# Designing a nanobody against a DUF2249 protein

The target is a DUF2249 domain-containing protein from Actinomycetaceae.

Target sequence: MSHECQCNNDDTVEETLDVLEIPHTVRHAAILGALAALPVNGSLLLKAPHMPNPLLSEVKDLEGEFNHEVVKDGPEHWLVRLRRAA

Starting nanobody, numbered sequentially along the chain: EVQLVESGGGLVQAGGSLRLSCAASGFTISFNPMTWYRQAPGKEREWVAAIFPGNMRLYADSVKGRFTISRDNSKNTVYLQMNSLKPEDTAVYYCNVVRFDDSGKLRHYWGQGTQVTVSS

Predicted structure:
């Protein structure tokens, strides 16, 4: 086994919020809080191992108006952009 | 109880720098969105910068490249480094966190603010 270069890609053009970096017990609260902290017209890009339908359902209960766009629809991971419209 | 205490404001010449601090108590900042807002006299409160779980950071266009938000989880403190300050940055700066309250609703919690004055 060879020593492996750490091939982290830290220079992404658009920052992502990787749900797996958040402990499971606080994951939904942290993401909903992040959305609630967005300015109007602000957005964040979620990276998830599956389409995050339960979270998207909870987003409808937040104050304000949010929409989403599926940027990558699997199979390795999903990228979903959530945008605050109001 | 959630408390946020801002400090580090002051009077500075245009082109200067200041570092604001927001000391948090009653919760840990690690996985809570922490946001800086500012309010100039006669204007609405303006979103400035936020730091999210995973160290994702967002900035208002007016401060990009000049301001840097960061945090020190061991001190439960968020910072706003403000460089290349302009008179237009003059405002009271507020720290904010969004958390679920006891009734299960997301709420914004605010500090008292710290005054930043940038003279020309």

All structures and effects on binding here are computed predictions, not measurements.

## Trial 1: L106D

With L106D, affinity will probably decrease from that of the starting design, our first reference. In CDR3, L106 rests against target L32, G33 and L62. Aspartate keeps the L62 contact and hydrogen-bonds to the backbone of target E63, but lies near that residue's negative charge. The pose shifts, and binder P33 and V98 lose target A37. Charge repulsion and poorer nonpolar packing likely outweigh the new bond.

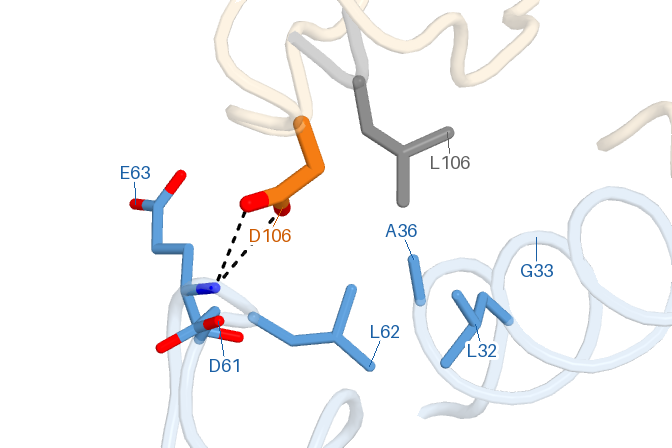
L106D, with the old side chain in gray, the new one in orange, and target residues including L32, L62 and E63 in blue. Each close-up shows one of several predicted models, with close polar atoms joined by dashes; only those that persist from model to model count as bonds in the text.

## Trial 2: F31L/N55H

With F31L/N55H in place, predicted binding falls. The CDR1 ring of F31 spans target I22, P23 and V26, whereas leucine reaches only P23. In CDR2, residue 55 just grazes target E15 as either asparagine or histidine. Losing the broad ring is the likelier cause, though neither substitution is tested alone.

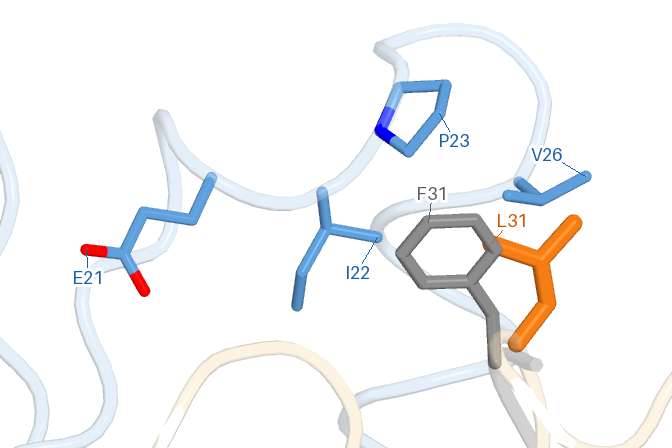
F31L beside target I22, P23 and V26.

## Trial 3: T35V

Applied to the reference, T35V is predicted to be roughly neutral for binding, and it is not kept. Valine replaces the hydroxyl of this CDR1 threonine with a methyl group. Both residues only brush target A37, so the hydroxyl seems to contribute little.

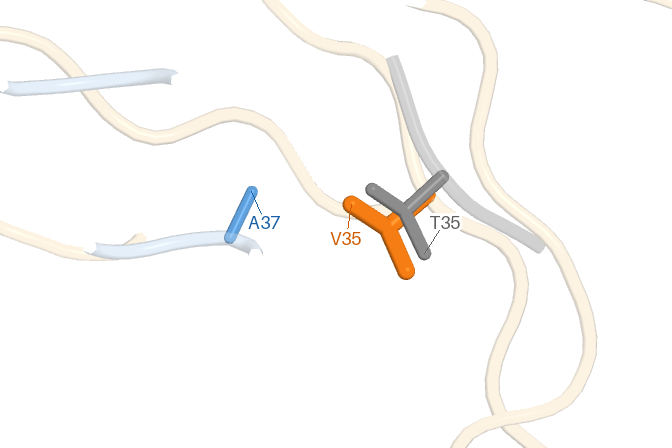
T35V beside target A37.

## Trial 4: F52E/F100T

The predicted affinity of F52E/F100T trails far behind that of the reference. F52 in CDR2 covers target A34, and F100 in CDR3 meets target A29 and L32. The variant cannot be placed reliably, so its contacts are unknown. Smaller polar side chains presumably suit this nonpolar helical surface poorly, but their effects cannot be separated.

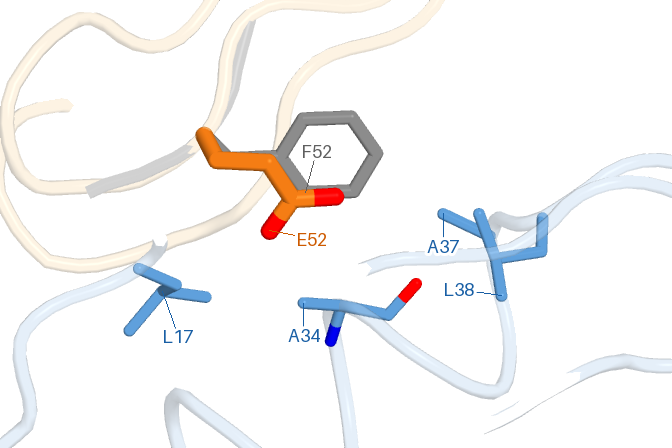
F52E, laid onto the reference pose, near target L17, A34, A37 and L38.

## Trial 5: M56R/F100E

With M56R/F100E, affinity will probably decrease sharply. M56 in CDR2 lies against target E15 and L44. Arginine could in principle pair with that glutamate, but no dependable pose emerges to show it. Binder F100 is also replaced again, this time by a charged residue, and either substitution could be responsible.

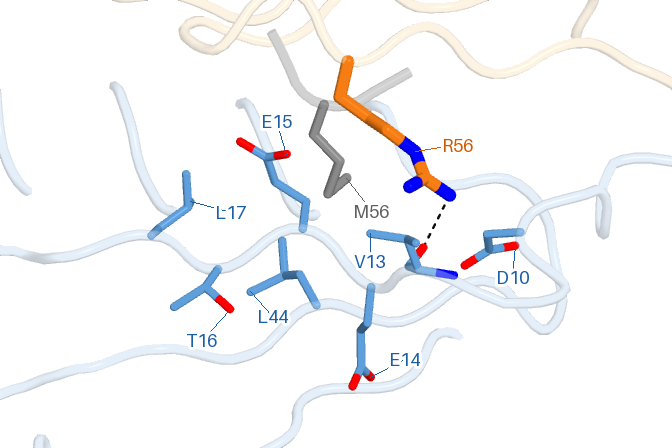
M56R near target E15, L17 and L44.

## Trial 6: M56K/L58Y

With M56K/L58Y in place, modelled binding falls steeply. Lysine adds charge where methionine meets target E15 and L44, while tyrosine enlarges a CDR2 leucine that skims target L38 and S43. The resulting pose is too uncertain for contacts to explain the loss.

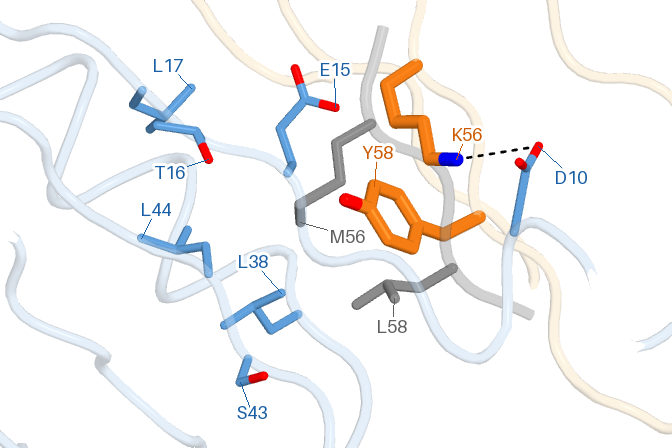
M56K/L58Y near target E15, L38, S43 and L44.

## Trial 7: P53N

Applied to the reference, P53N strongly disfavors predicted binding. P53 in CDR2 sits against target I22, while asparagine makes only glancing contact with target L17 and I22. The pose shifts: binder F52 gains target A37, but P33 loses it, M56 leaves target L44, and the R57 backbone loses its hydrogen bond to target E15. Such scattered losses suggest that the rigid proline helps position the loop.

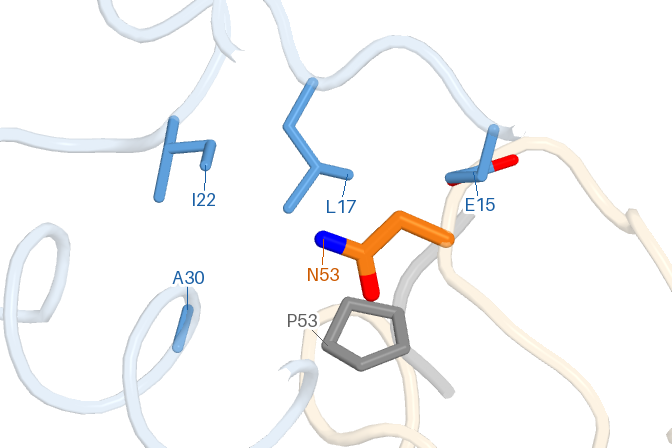
P53N near target L17, I22 and A30.

## Trial 8: V98P

The predicted affinity conferred by V98P exceeds that of the reference. Valine in CDR3 touches only target A37, whereas proline fits against G33, A36 and A37. These small helical residues plausibly let a compact ring come close. Binder F52 gains target A37 and H108 gains target A36, although F31 loses target V26 and L106 loses target G33. V98P is carried forward in the new reference.

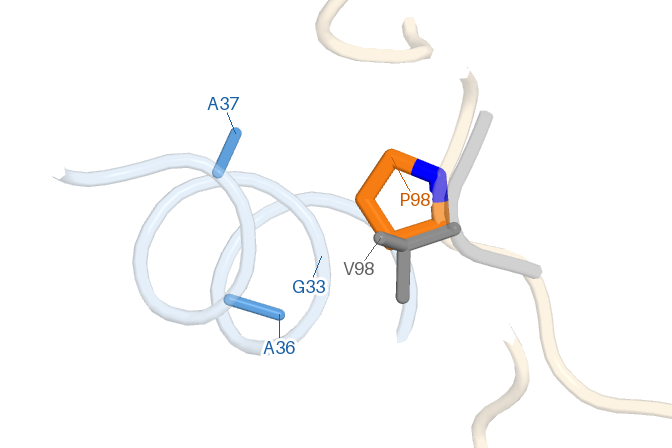
V98P beside target G33, A36 and A37.

## Trial 9: L58W

With L58W, affinity will probably decrease greatly. Leucine scarcely reaches target L38 and S43, while tryptophan presses against target E14, E15, G42 and S43. The pose shifts, and binder M56 gains target L17. The added contacts do not explain the loss, though a bulky ring may sit poorly on this polar patch.

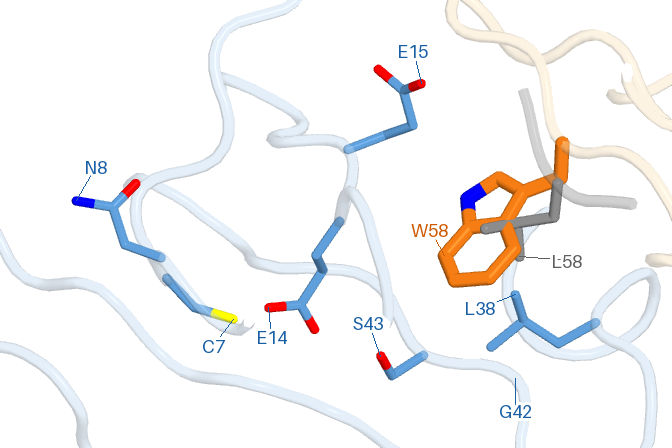
L58W near target E14, E15, G42 and S43.

## Trial 10: L58Y/Y59H

With L58Y/Y59H in place, computed binding falls sharply. Y58 turns a marginal contact into packing against target S43 and a hydrogen bond to its backbone, and binder M56 gains target T16 and L17. Neighboring residue 59 has no stable target contact in either form. The contacts leave the loss unexplained, but every variant so far with an aromatic residue at 58 fares badly.

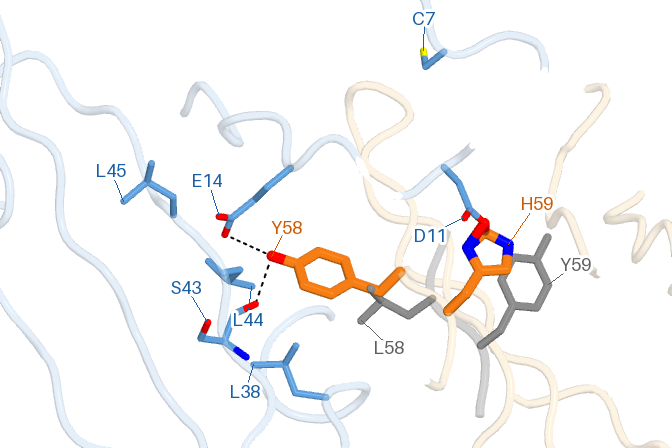
L58Y/Y59H with target L38, S43 and L44.

## Trial 11: P33N/T35V

Applied to the reference, P33N/T35V is expected to disfavor binding heavily. Binder P33 in CDR1 nestles against target G33, A34 and A37, while T35 only grazes the last of these. The variant has no trustworthy pose. Because T35V alone is about neutral in the starting design, suspicion falls on exchanging the rigid, nonpolar proline for asparagine.

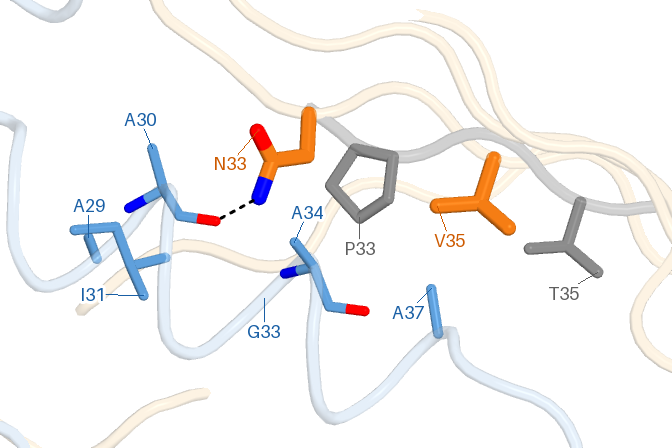
P33N/T35V near target G33, A34 and A37.

## Trial 12: G54L/M56L

The modelled affinity of G54L/M56L exceeds that of the reference. G54 in CDR2 makes no lasting contact, but L54 reaches target L17, E21 and I22. Residue 56 trades target L44 for E15 and L17. As the pose shifts, binder F31 regains target V26, P53 meets target A30, and L106 meets target L62. The leucines plausibly work together to cover nonpolar surface around target L17, though their separate shares are unknown. Both join the reference.

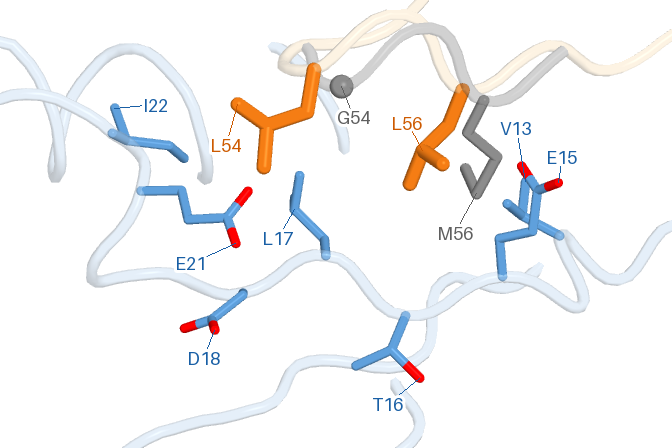
G54L/M56L near target E15, L17, E21 and I22.

## Trial 13: L58Q

With L58Q, affinity will probably increase. In the current reference, L58 leans on target P39. Glutamine instead hydrogen-bonds to the backbone of target S43, and binder P53 gains target A34. Tyrosine bonds to the same backbone in trial 10, so the advantage may lie in doing so with a slim, flexible side chain. L58Q is carried forward.

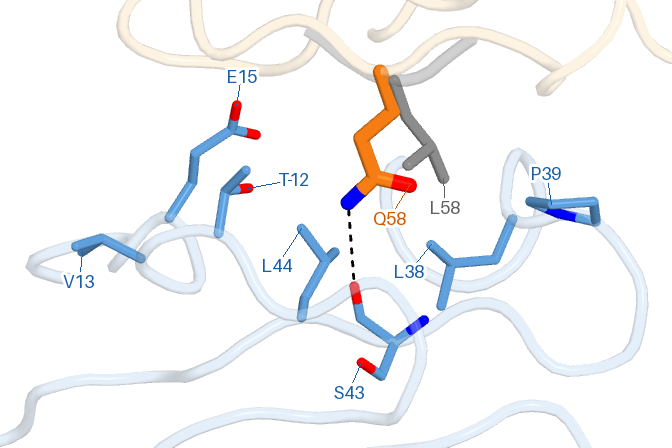
L58Q near target L38, P39 and S43.

## Trial 14: R57K/L106Y

With R57K/L106Y in place, predicted binding falls. In CDR2, lysine gives up arginine's faint contact with target E15. Y106 retains target L32 and L62, adds G33, and hydrogen-bonds to the backbone of target A29 and G33. Binder F52 gains target A37, but P53 loses target A34 and H108 loses target A36. Fitting the tyrosine may disturb packing along the helix, although R57K could also contribute.

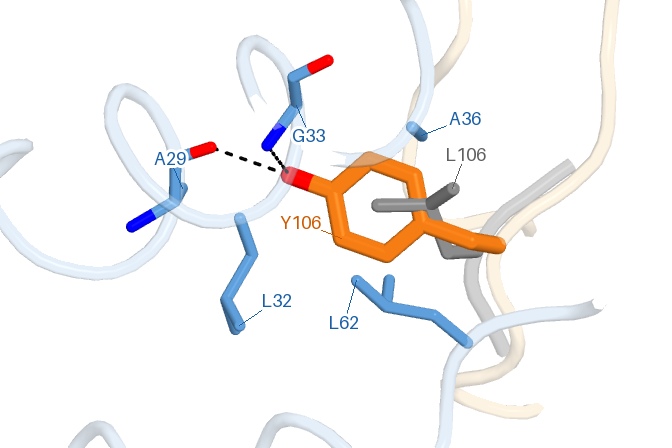
L106Y near target A29, L32, G33 and L62.

## Trial 15: L54N/H108I

Applied to the reference, L54N/H108I strongly disfavors modelled binding. N54 keeps target L17 and E21, hydrogen-bonding to the latter, but loses I22. In CDR3, isoleucine lacks histidine's contact with target A36. Binder P53 moves from target A30 and A34 to I22, and L106 loses target L32. The new bond apparently cannot repay the packing lost with this pair.

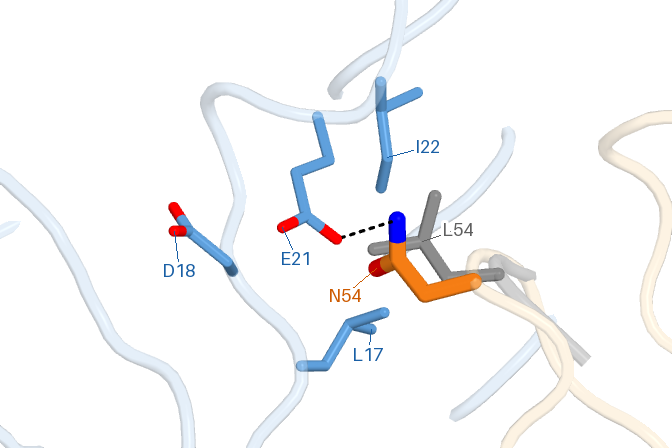
L54N near target L17, E21 and I22.

## Trial 16: F31N/T35D

The expected affinity of F31N/T35D trails that of the reference by a wide margin. Asparagine removes the ring covering target I22, P23 and V26, and aspartate puts a charge at a position bordering target A37. Either could be costly on nonpolar surface, but there is no reliable pose to confirm this.

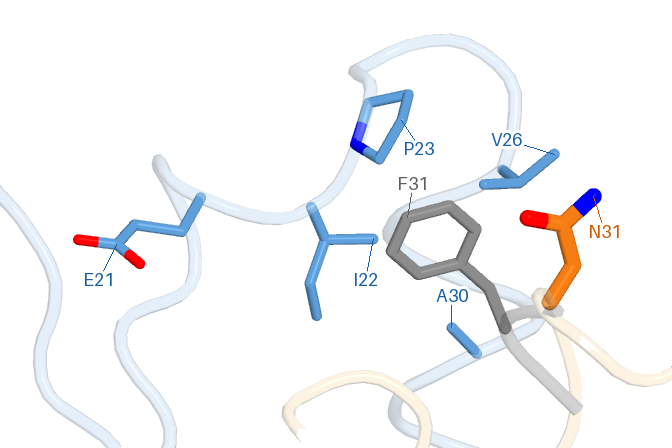
F31N, laid onto the reference pose, near target I22, P23 and V26.

## The final design and what the target wants

The best design carries G54L/M56L/L58Q/V98P. It is predicted to bind far better than the start, with a confidently modelled interface.

Final sequence: EVQLVESGGGLVQAGGSLRLSCAASGFTISFNPMTWYRQAPGKEREWVAAIFPLNLRQYADSVKGRFTISRDNSKNTVYLQMNSLKPEDTAVYYCNVPRFDDSGKLRHYWGQGTQVTVSS

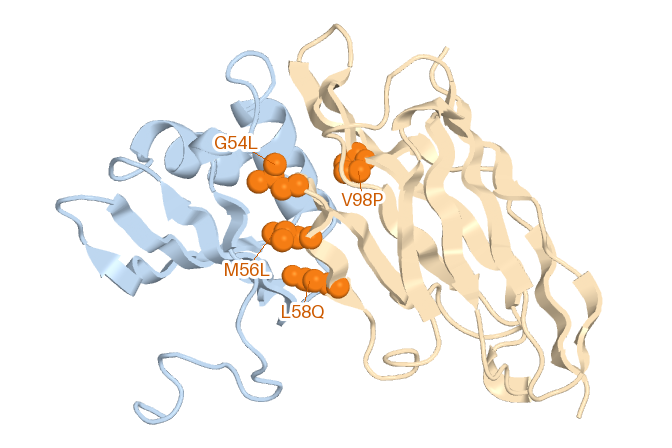
The final complex, with the target in pale blue, the binder in pale orange, and side chains that differ from the start as orange spheres.

The predictions favor close nonpolar packing on the target's helical surface from A29 to A37. Compact prolines at binder positions 33, 53 and 98 meet its glycine and alanines, flanked by F52, F100, L106 and H108. Framework W47, never varied, hydrogen-bonds to the backbone of target A37 and rests on target P39.

Beyond the helix, they favor an aromatic ring at binder 31 over target I22, P23 and V26, leucines at 54 and 56 around target L17, and a slender glutamine at 58 reaching the target S43 backbone.

They disfavor aromatic bulk at binder 58, negative charge at 106 near target E63, and variants that replace interface prolines or phenylalanines with polar residues. An extra hydrogen bond is no guarantee of better predicted binding, especially when nearby packing is lost.